# A nanobody interface on 7,8-dihydroneopterin aldolase

A phenylalanine projects from a helix of 7,8-dihydroneopterin aldolase from Hyphomicrobiales and meets a tryptophan, a threonine and a tyrosine of a 115-residue nanobody (VHH). All structures and binding outcomes here are computed, not measured.

Target sequence: MIVTRRTIVVRNLEISLSIGIHPHEKAAPQRFLVSVELELDTGPAGASDSIRSTVDYDAICDFIRGLQNEPHIQLQETVAQRVLEFVLSIPGVAAATVETRKPDVFDDCEYVGVTITALKS

Starting nanobody: QVQLQESGGGLVQPGGSLRLSCAASGSISRFSLMGWYRQPPGKQREWVATISSGGRTYYADSVKGRFAISRDNAKNTVYLQMNDLKPEDTAVYYCNAQRGIASSWGQGTQVTVSS

This is the structural model for those sequences.
């Protein structure tokens, strides 16, 4: 067996976030979902059953949770860019995709969101 | 509730160095992340560096290679060594401690890089 791609996924981590340009959004936080997919560099990652041989996803989740304590954010793209900057700083990560979702914007829409994919420079 | 207090800020010339300290009122080993953020004049607060409880370090691209974050669990202190300082590093620097949804912030320390 030859492994050609490895990804780590955080799917729909829910936070309560102060975000948006509308007055009602500035007045109170809203439900906000963040997803991260990390593409790892090629190599023997996970060759041992050790947390030290893989990306620390607890750090990723706590970085995202920390956004709840930031001053009001205007745009979903800003959130995605901040999360991308953090995760692309992680050794062994080659690329990442961040998706944000505002699930409570419209009654007839599951969510309004942004997806950004970036490569480590 | 843990209280954080930053120190070590000041005025420095371009190319100079400063070491910031963040003293915690309790054990820092309980936090999954300790970090530094900065707010430049007229801009939003931005991430600078993070150290995990396991000792892994993470840096924003703008400071990588120039700044080093470290921790001393015995002194309940996190440090930011800032080398090769540039005018764009001018900001109020804040210490942060994070575990799950719980977050603590310091009051900030001013760093000014000017000739």
């Amino acid at each position: 067996m030859i492994v050609t791609r490895r990804t780590i996924v955080v799917r729909n981590l829910e936070i309560s976030l102060s975000i948006g340009i509308h007055p009602h959004e500035k007045a109170a936080p809203q439900r906000f979902l963040v997803s991260v997919e990390l593409e790892l560099d090629t190599g023997p990652a996970g060759a041992s059953d050790s947390i030290r041989s893989t990306v620390d996803y607890d750090a990723i989740c706590d970085f995202i949770r920390g956004l709840q304590n930031e001053p009001h954010i205007q745009l979903q793209e800003t959130v995605a860019q901040r999360v991308l900057e953090f995760v692309l700083s992680i050794p062994g990560v080659a690329a990442a995709t961040v998706e944000t979702r505002k699930p409570d914007v419209f009654d007839d829409c599951e969510y309004v969101g942004v997806t950004i994919t970036a490569l480590k420079s | 509730q843990v209280q954080l207090q930053e120190s070590g800020g000041g005025l420095v010339q371009p190319g100079g160095s400063l070491r910031l300290s963040c003293a915690a009122s309790g054990s820092i080993s309980r936090f999954s992340l300790m970090g530094w953020y900065r707010q430049p004049p007229g801009k939003q607060r931005e991430w600078v560096a993070t150290i995990s409880s396991g000792g892994r370090t993470y840096y924003a691209d703008s400071v990588k290679g120039r700044f080093a974050i470290s921790r001393d669990n015995a002194k309940n202190t996190v440090y930011l060594q800032m080398n090769d300082l540039k005018p764009e590093d001018t900001a109020v620097y804040y210490c942060n401690a994070q575990r799950g949804i719980a977050s603590s912030w310091g009051q900030g320390t001013q760093v000014t890089v000017s000739s």

That phenylalanine is target F86, which forms a hydrophobic patch with target F63 and I90. Nearby, the helix carrying target D62, R65 and G66 leads into a polar loop at target Q68 and N69.

Numbering is sequential along each chain, without an antibody scheme, and residues belong to the binder unless marked as the target's. Each candidate is built on and compared with the baseline, the best design so far.

## CDR2 and the target's F86 patch

In terms of predicted binding, S52K/R56E/Y58L is a large step backward from the starting design. In the baseline, R56 lies against target D56 and hydrogen-bonds to the backbone of target I51, R52 and T54, Y58 covers target F86 and I90, and S52 grazes target D56. The candidate has no reliable pose, but a glutamate near that aspartate and the loss of the aromatic ring are plausible costs.

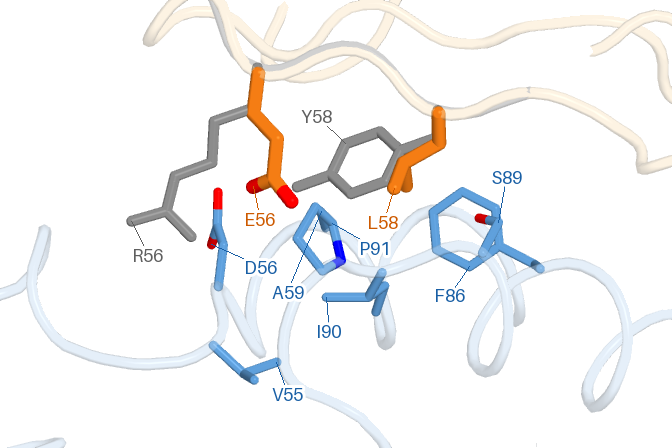
R56E/Y58L is overlaid on the baseline pose near target D56, F86 and I90, with old side chains gray, new ones orange and target residues blue. Each close-up shows one of several predicted models, with close polar atoms joined by dashes; the text follows the consensus of the predictions, so the two can differ.

Where Y58V/Y59L/Q98S is made, predicted affinity drops sharply. Y59 only brushes target S89, while Q98 in CDR3 rests on target D62. No dependable complex emerges, perhaps because the shorter side chains at 58 and 98 loosen separate parts of the interface at once.

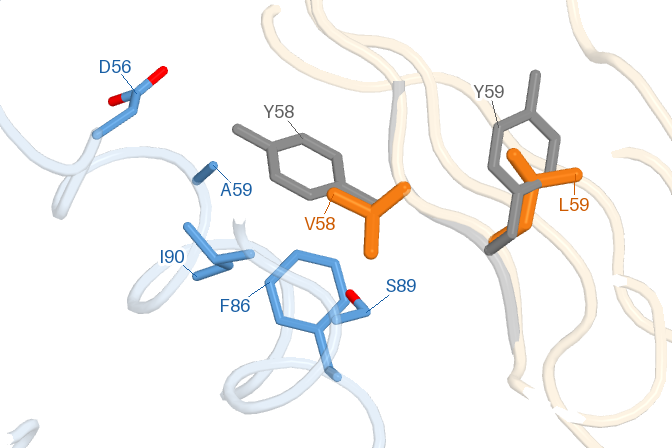
Y58V/Y59L is laid onto the baseline pose beside target F86, S89 and I90.

By the model's reckoning, S52T/Y59M/Q98I is a weaker binder than the baseline. T52 and M59 stay marginal, and I98 reaches target G66 as well as D62. R45 and S103 gain contacts, but hydrogen bonds disappear between Q44 and target R82, R56 and target I51, and G100 and target D62. Those losses may outweigh the gains.

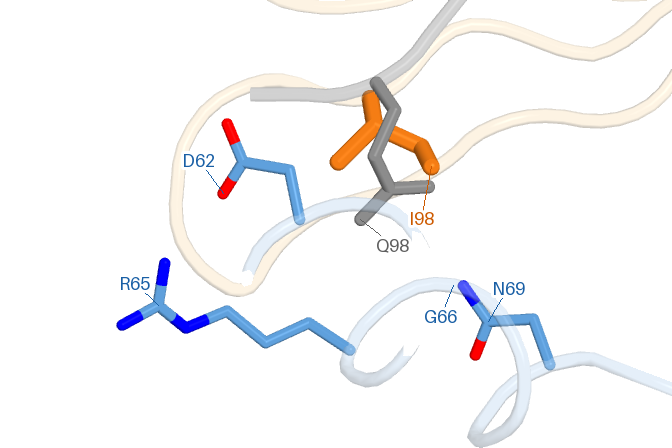
Q98I is shown with target D62, R65, G66 and N69.

For R56W/Y59E, computed affinity falls far below the baseline's. W56 gives up the arginine's backbone partners and settles on target F86, S89, I90 and P91, hydrogen-bonding to the backbone of target S89, while E59 makes no lasting contact. The binder shifts, and framework W47 loses target F63 and E85. The new tryptophan may be drawn to the hydrophobic patch at the expense of existing packing.

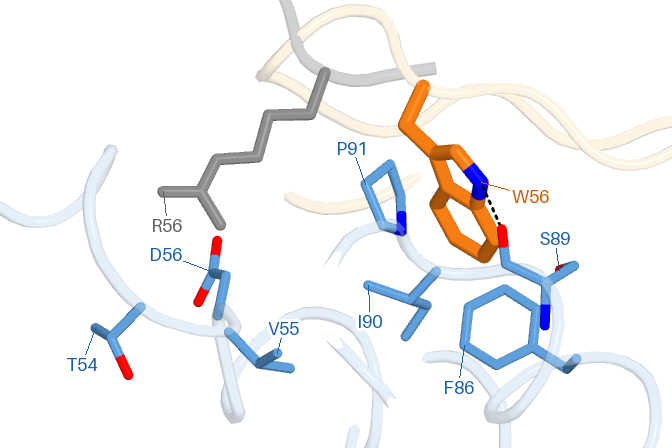
R56W is shown with target D56, F86, S89, I90 and P91.

## The binder's loops along the target's D62 helix

S52T/Q98V/A102P is a major setback in predicted binding. Of the original residues, only Q98 makes substantial contact, with target D62, and the candidate cannot be placed with confidence. Proline might distort CDR3, but the contacts do not explain the result.

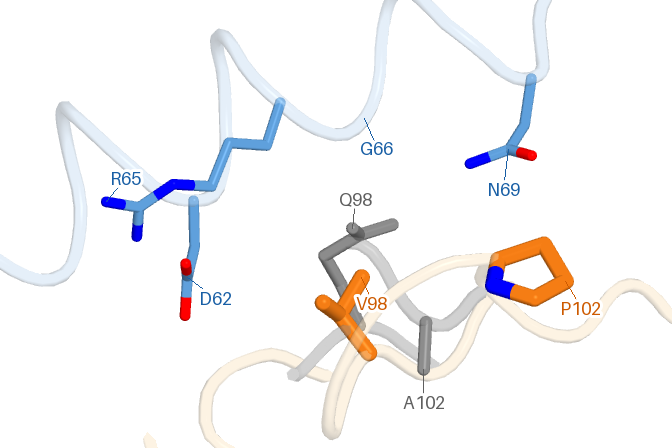
Q98V/A102P is overlaid on the baseline pose near target D62, G66 and N69.

With L33M/G100P/I101S, expected affinity drops steeply. In the baseline, L33 of CDR1 nests among target A59, D62 and F63, the G100 backbone hydrogen-bonds to target D62, and I101 skims the surface. The new pose is unresolved. Proline lacks an amide hydrogen and cannot adopt many of glycine's conformations, so it could break that bond.

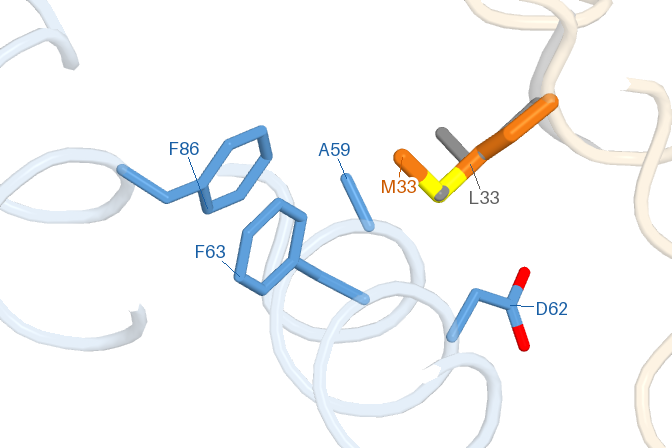
L33M is shown with target A59, D62, F63 and F86.

The model rates L33M/T50Y/Y58V a far weaker binder than the baseline. All three positions face the hydrophobic patch, with T50 of CDR2 directly against target F86. No trustworthy pose results; tyrosine may crowd the space that threonine fills, while valine covers less than Y58 does.

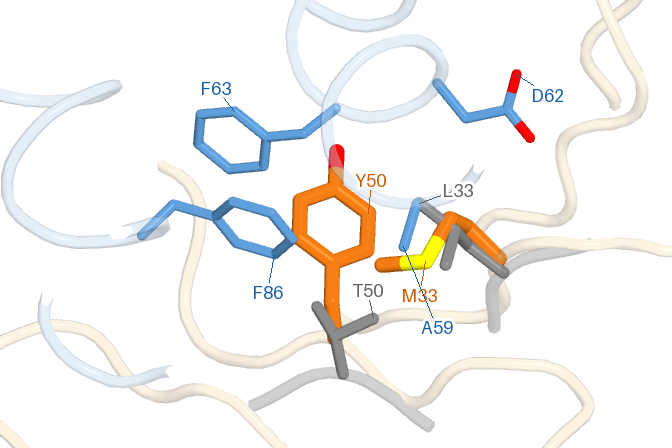
L33M/T50Y is shown against target A59, D62, F63 and F86.

For L33Y/T50M, predicted affinity falls a long way. Y58 is intact, yet the binder again finds no settled position. Both edits enlarge side chains that already meet target F63 or F86, which suggests little spare room here.

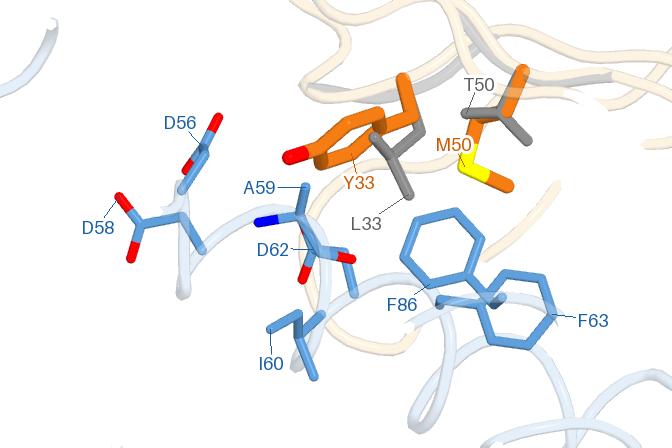
L33Y/T50M is laid onto the baseline pose by target A59, D62, F63 and F86.

## CDR2 between target D56 and I90

In predicted binding, R56N/Y58V/R99S is a step backward. The binder shifts, bringing N56 onto target S89 and I90, with a hydrogen bond to the serine's backbone, and V58 onto target F63, E85 and F86. W47 loses target F63 and E85, so a small valine appears to take over surface from a broad tryptophan. S99, like the arginine before it, hardly reaches target D62.

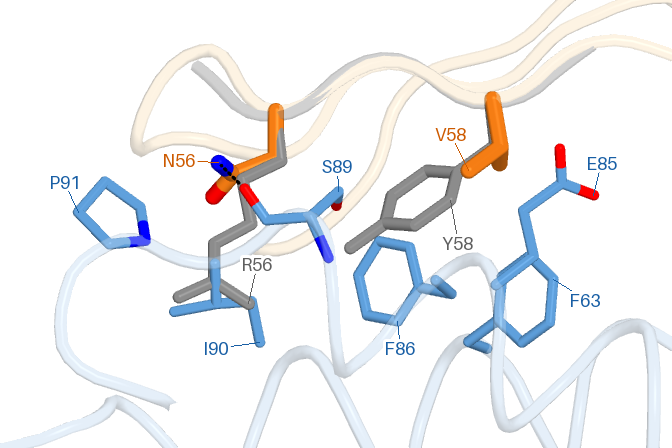
R56N/Y58V is shown near target F63, E85, F86 and S89, with the old binder laid onto the new pose.

Where L33F/R56Q/Y58A is made, modelled affinity plunges. With no credible pose, the cause is uncertain. Phenylalanine adds bulk beside target F63, glutamine removes the positive charge near target D56, and alanine strips the ring from target F86 and I90.

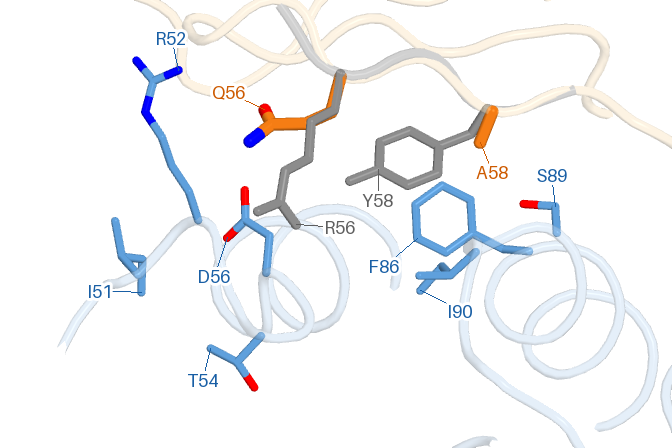
R56Q/Y58A is overlaid on the baseline pose near target T54, D56, F86 and I90.

## CDR3 beside target R65 and Q68

By the model's reckoning, M34L/I101S is a stronger binder, and it becomes the baseline. Where I101 only skims target R65, Q68 and N69, S101 hydrogen-bonds to target Q68 and, through its backbone, to target N69. A polar residue plausibly suits these amide side chains. Position 34 in CDR1 has no steady contact before or after, though an indirect contribution cannot be excluded.

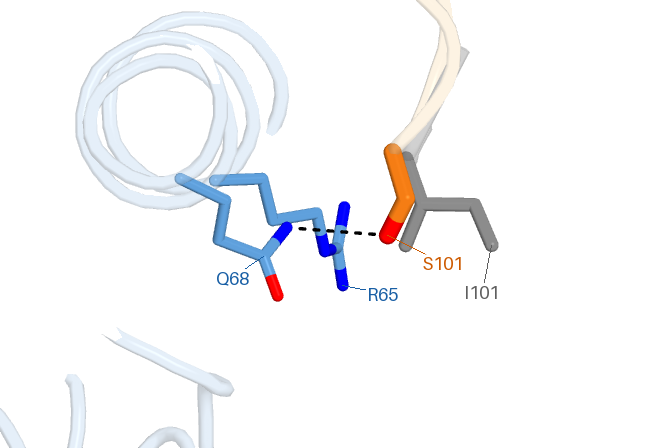
I101S is shown with target R65 and Q68.

For R56N/S101Y/A102D, predicted affinity rises, and all three edits carry forward. Y101 trades the serine's bonds for packing against target R65 and Q68 and a hydrogen bond to the backbone of target E14. N56 loses the arginine's bonds to target I51 and T54, and D102 has no stable partner. The tyrosine's reach may account for the gain, although it is not tested alone, and the R56 bonds appear dispensable in this setting.

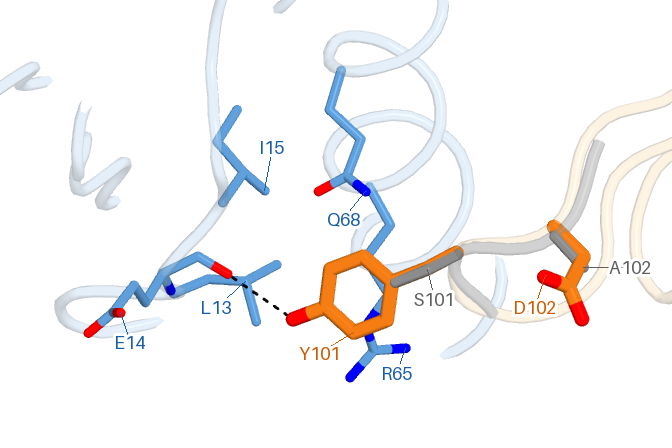
S101Y/A102D is shown with target E14, R65 and Q68.

## CDR1 and CDR2 around target F63 and F86

In terms of predicted binding, L33I/Y58V is neither a gain nor a loss, and the baseline stays. I33 keeps the leucine's partners and adds target F86. The pose shifts, with V58 again taking target F63 and E85 from W47. New contacts, including a hydrogen bond from framework Y37 to the backbone of target G66, may offset that exchange.

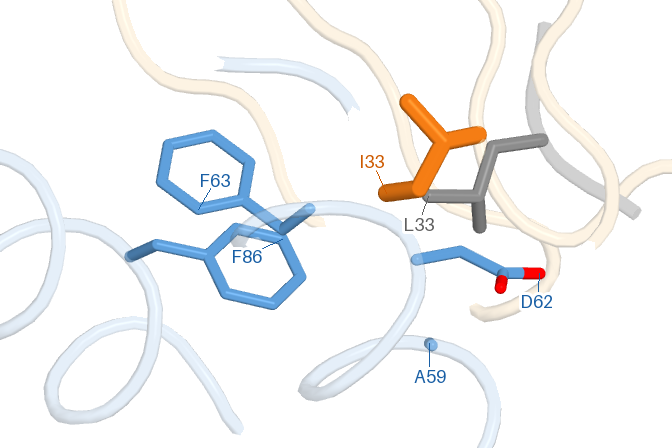
L33I is shown among target A59, D62, F63 and F86.

With S32G/Y58D/Y101F, computed affinity drops heavily. The edits remove the hydroxyls of S32, which bonds to target D62, and Y101, which bonds to target E14, and they put a charge at the position facing target F86 and I90. Any of these could contribute, and no reliable pose is available to separate them.

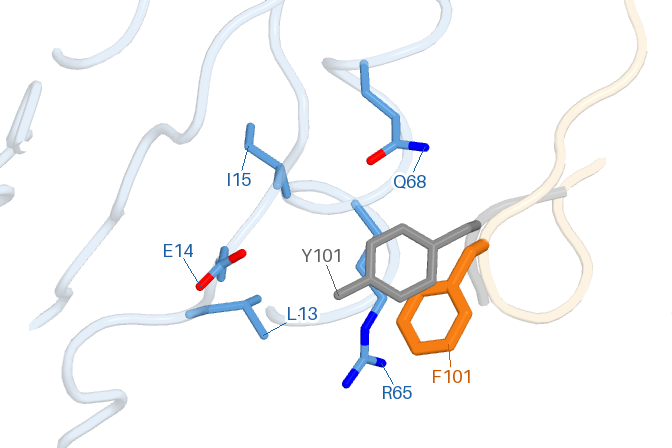
Y101F is laid onto the baseline pose near target E14, R65 and Q68.

Y58D/Y59F/G100S is modelled as a much weaker binder than the baseline. Its placement is also uncertain. Burying aspartate against target F86 and I90 is probably costly, and serine may disturb the backbone shape that lets G100 bond to target D62.

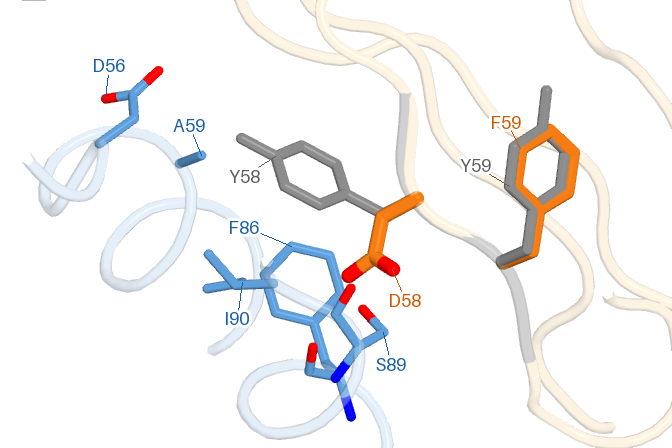
Y58D/Y59F is overlaid on the baseline pose beside target F86, S89 and I90.

## CDR3 from target D62 to N69

For Y59T/Y101E/S103T, expected affinity falls steeply. T59 stays peripheral, and T103 keeps the serine's hydrogen bond and packing with target N69. E101, however, loses the bond to target E14 and merely brushes target R65 and Q68, while Q98 lets go of target D62. The missing tyrosine is the likeliest cause, since glutamate forms no compensating salt bridge with target R65.

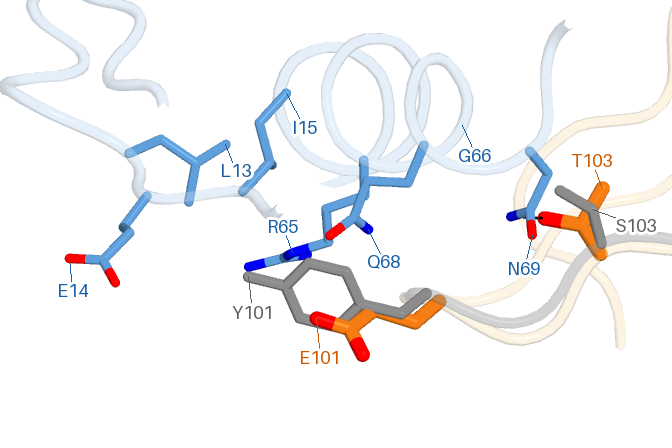
Y101E/S103T is shown with target E14, R65, Q68 and N69.

L33F/Y58N/Q98W is a large step backward in predicted binding. The complex is too uncertain to read. Bulky rings at 33 and 98 may crowd the helix around target D62, while asparagine offers little to the hydrophobic surface that Y58 covers.

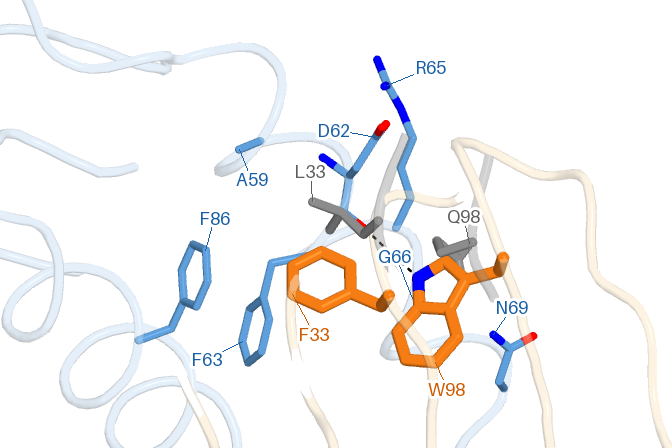
L33F/Q98W is shown with target D62, F63, G66 and F86.

Where S32D/Y101W/S103H is made, modelled affinity drops sharply. No convincing pose is found. Aspartate at 32 would probably repel target D62, the serine's hydrogen-bond partner, and the larger rings may fit poorly against target R65, Q68 and N69.

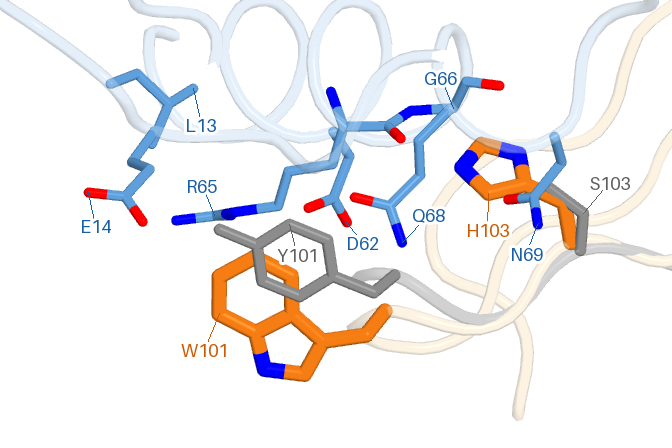
Y101W/S103H is laid onto the baseline pose by target R65, Q68 and N69.

By the model's reckoning, R30S/Q98V/S103A is a stronger binder, and it becomes the baseline. V98 stays against target D62, while A103 fits against target G66 and Q68 and bonds to target N69 through its backbone. Position 30 has no steady contact in either form. Framework R45 picks up target E70, P71 and R82, as hydrogen bonds from Q44 to target R82, G100 to target D62 and Y101 to target E14 lapse. Smaller side chains may let CDR3 sit closer, but no single edit can take the credit.

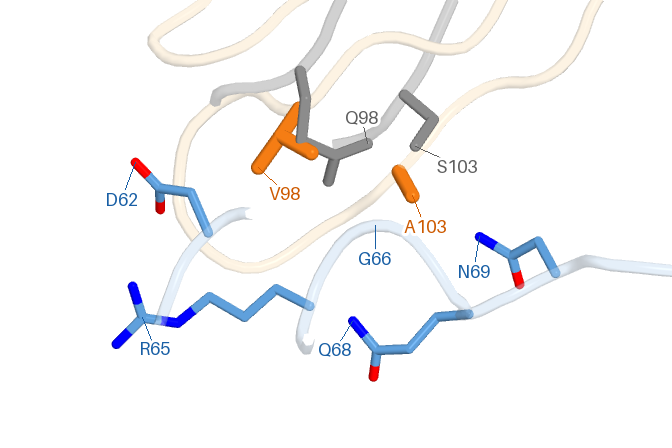
Q98V/S103A is shown with target D62, G66, Q68 and N69.

## The whole interface

The best design carries R30S/M34L/R56N/Q98V/I101Y/A102D/S103A. It is predicted to bind far better than the start, and its interface is modelled with confidence.

Final sequence: QVQLQESGGGLVQPGGSLRLSCAASGSISSFSLLGWYRQPPGKQREWVATISSGGNTYYADSVKGRFAISRDNAKNTVYLQMNDLKPEDTAVYYCNAVRGYDASWGQGTQVTVSS

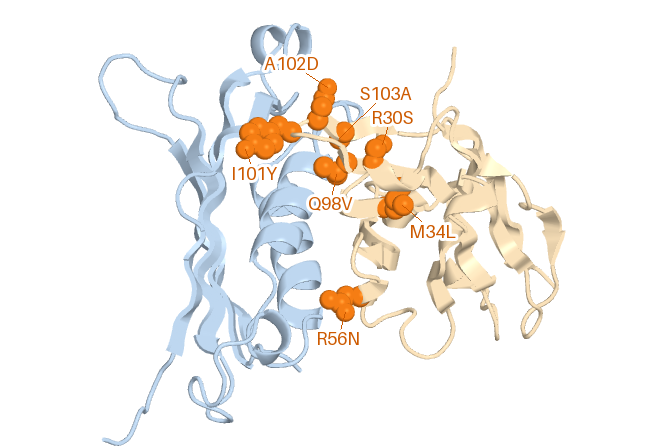
The final complex shows the target in pale blue and the binder in pale orange, with side chains that differ from the start as orange spheres.

On the hydrophobic patch around target F63, F86 and I90, the predictions favor an aliphatic residue at 33, a compact T50 and an aromatic Y58, supported by framework Y37 and W47. Every candidate that replaces Y58 fares worse except L33I/Y58V, which breaks even in a shifted pose. Position 56 can do without arginine.

Along the target's D62 helix and the loop after it, they favor a hydrogen-bond donor at 32, small side chains at 98 and 103, glycine at 100 and a tyrosine at 101 lying against target R65. Much of the polar contact involves backbone: N96 bonds to target G66, Y101 and W105 to target Q68, and A103 to target N69. D102 also bonds to target N69, and R45 covers target E70 and P71.

The predictions argue against acidic residues at 32, 58 and 101, added bulk at 33 and 50, tryptophan at 56 and proline in CDR3. Each of these appears only alongside other edits, so these cautions are inferences from combinations.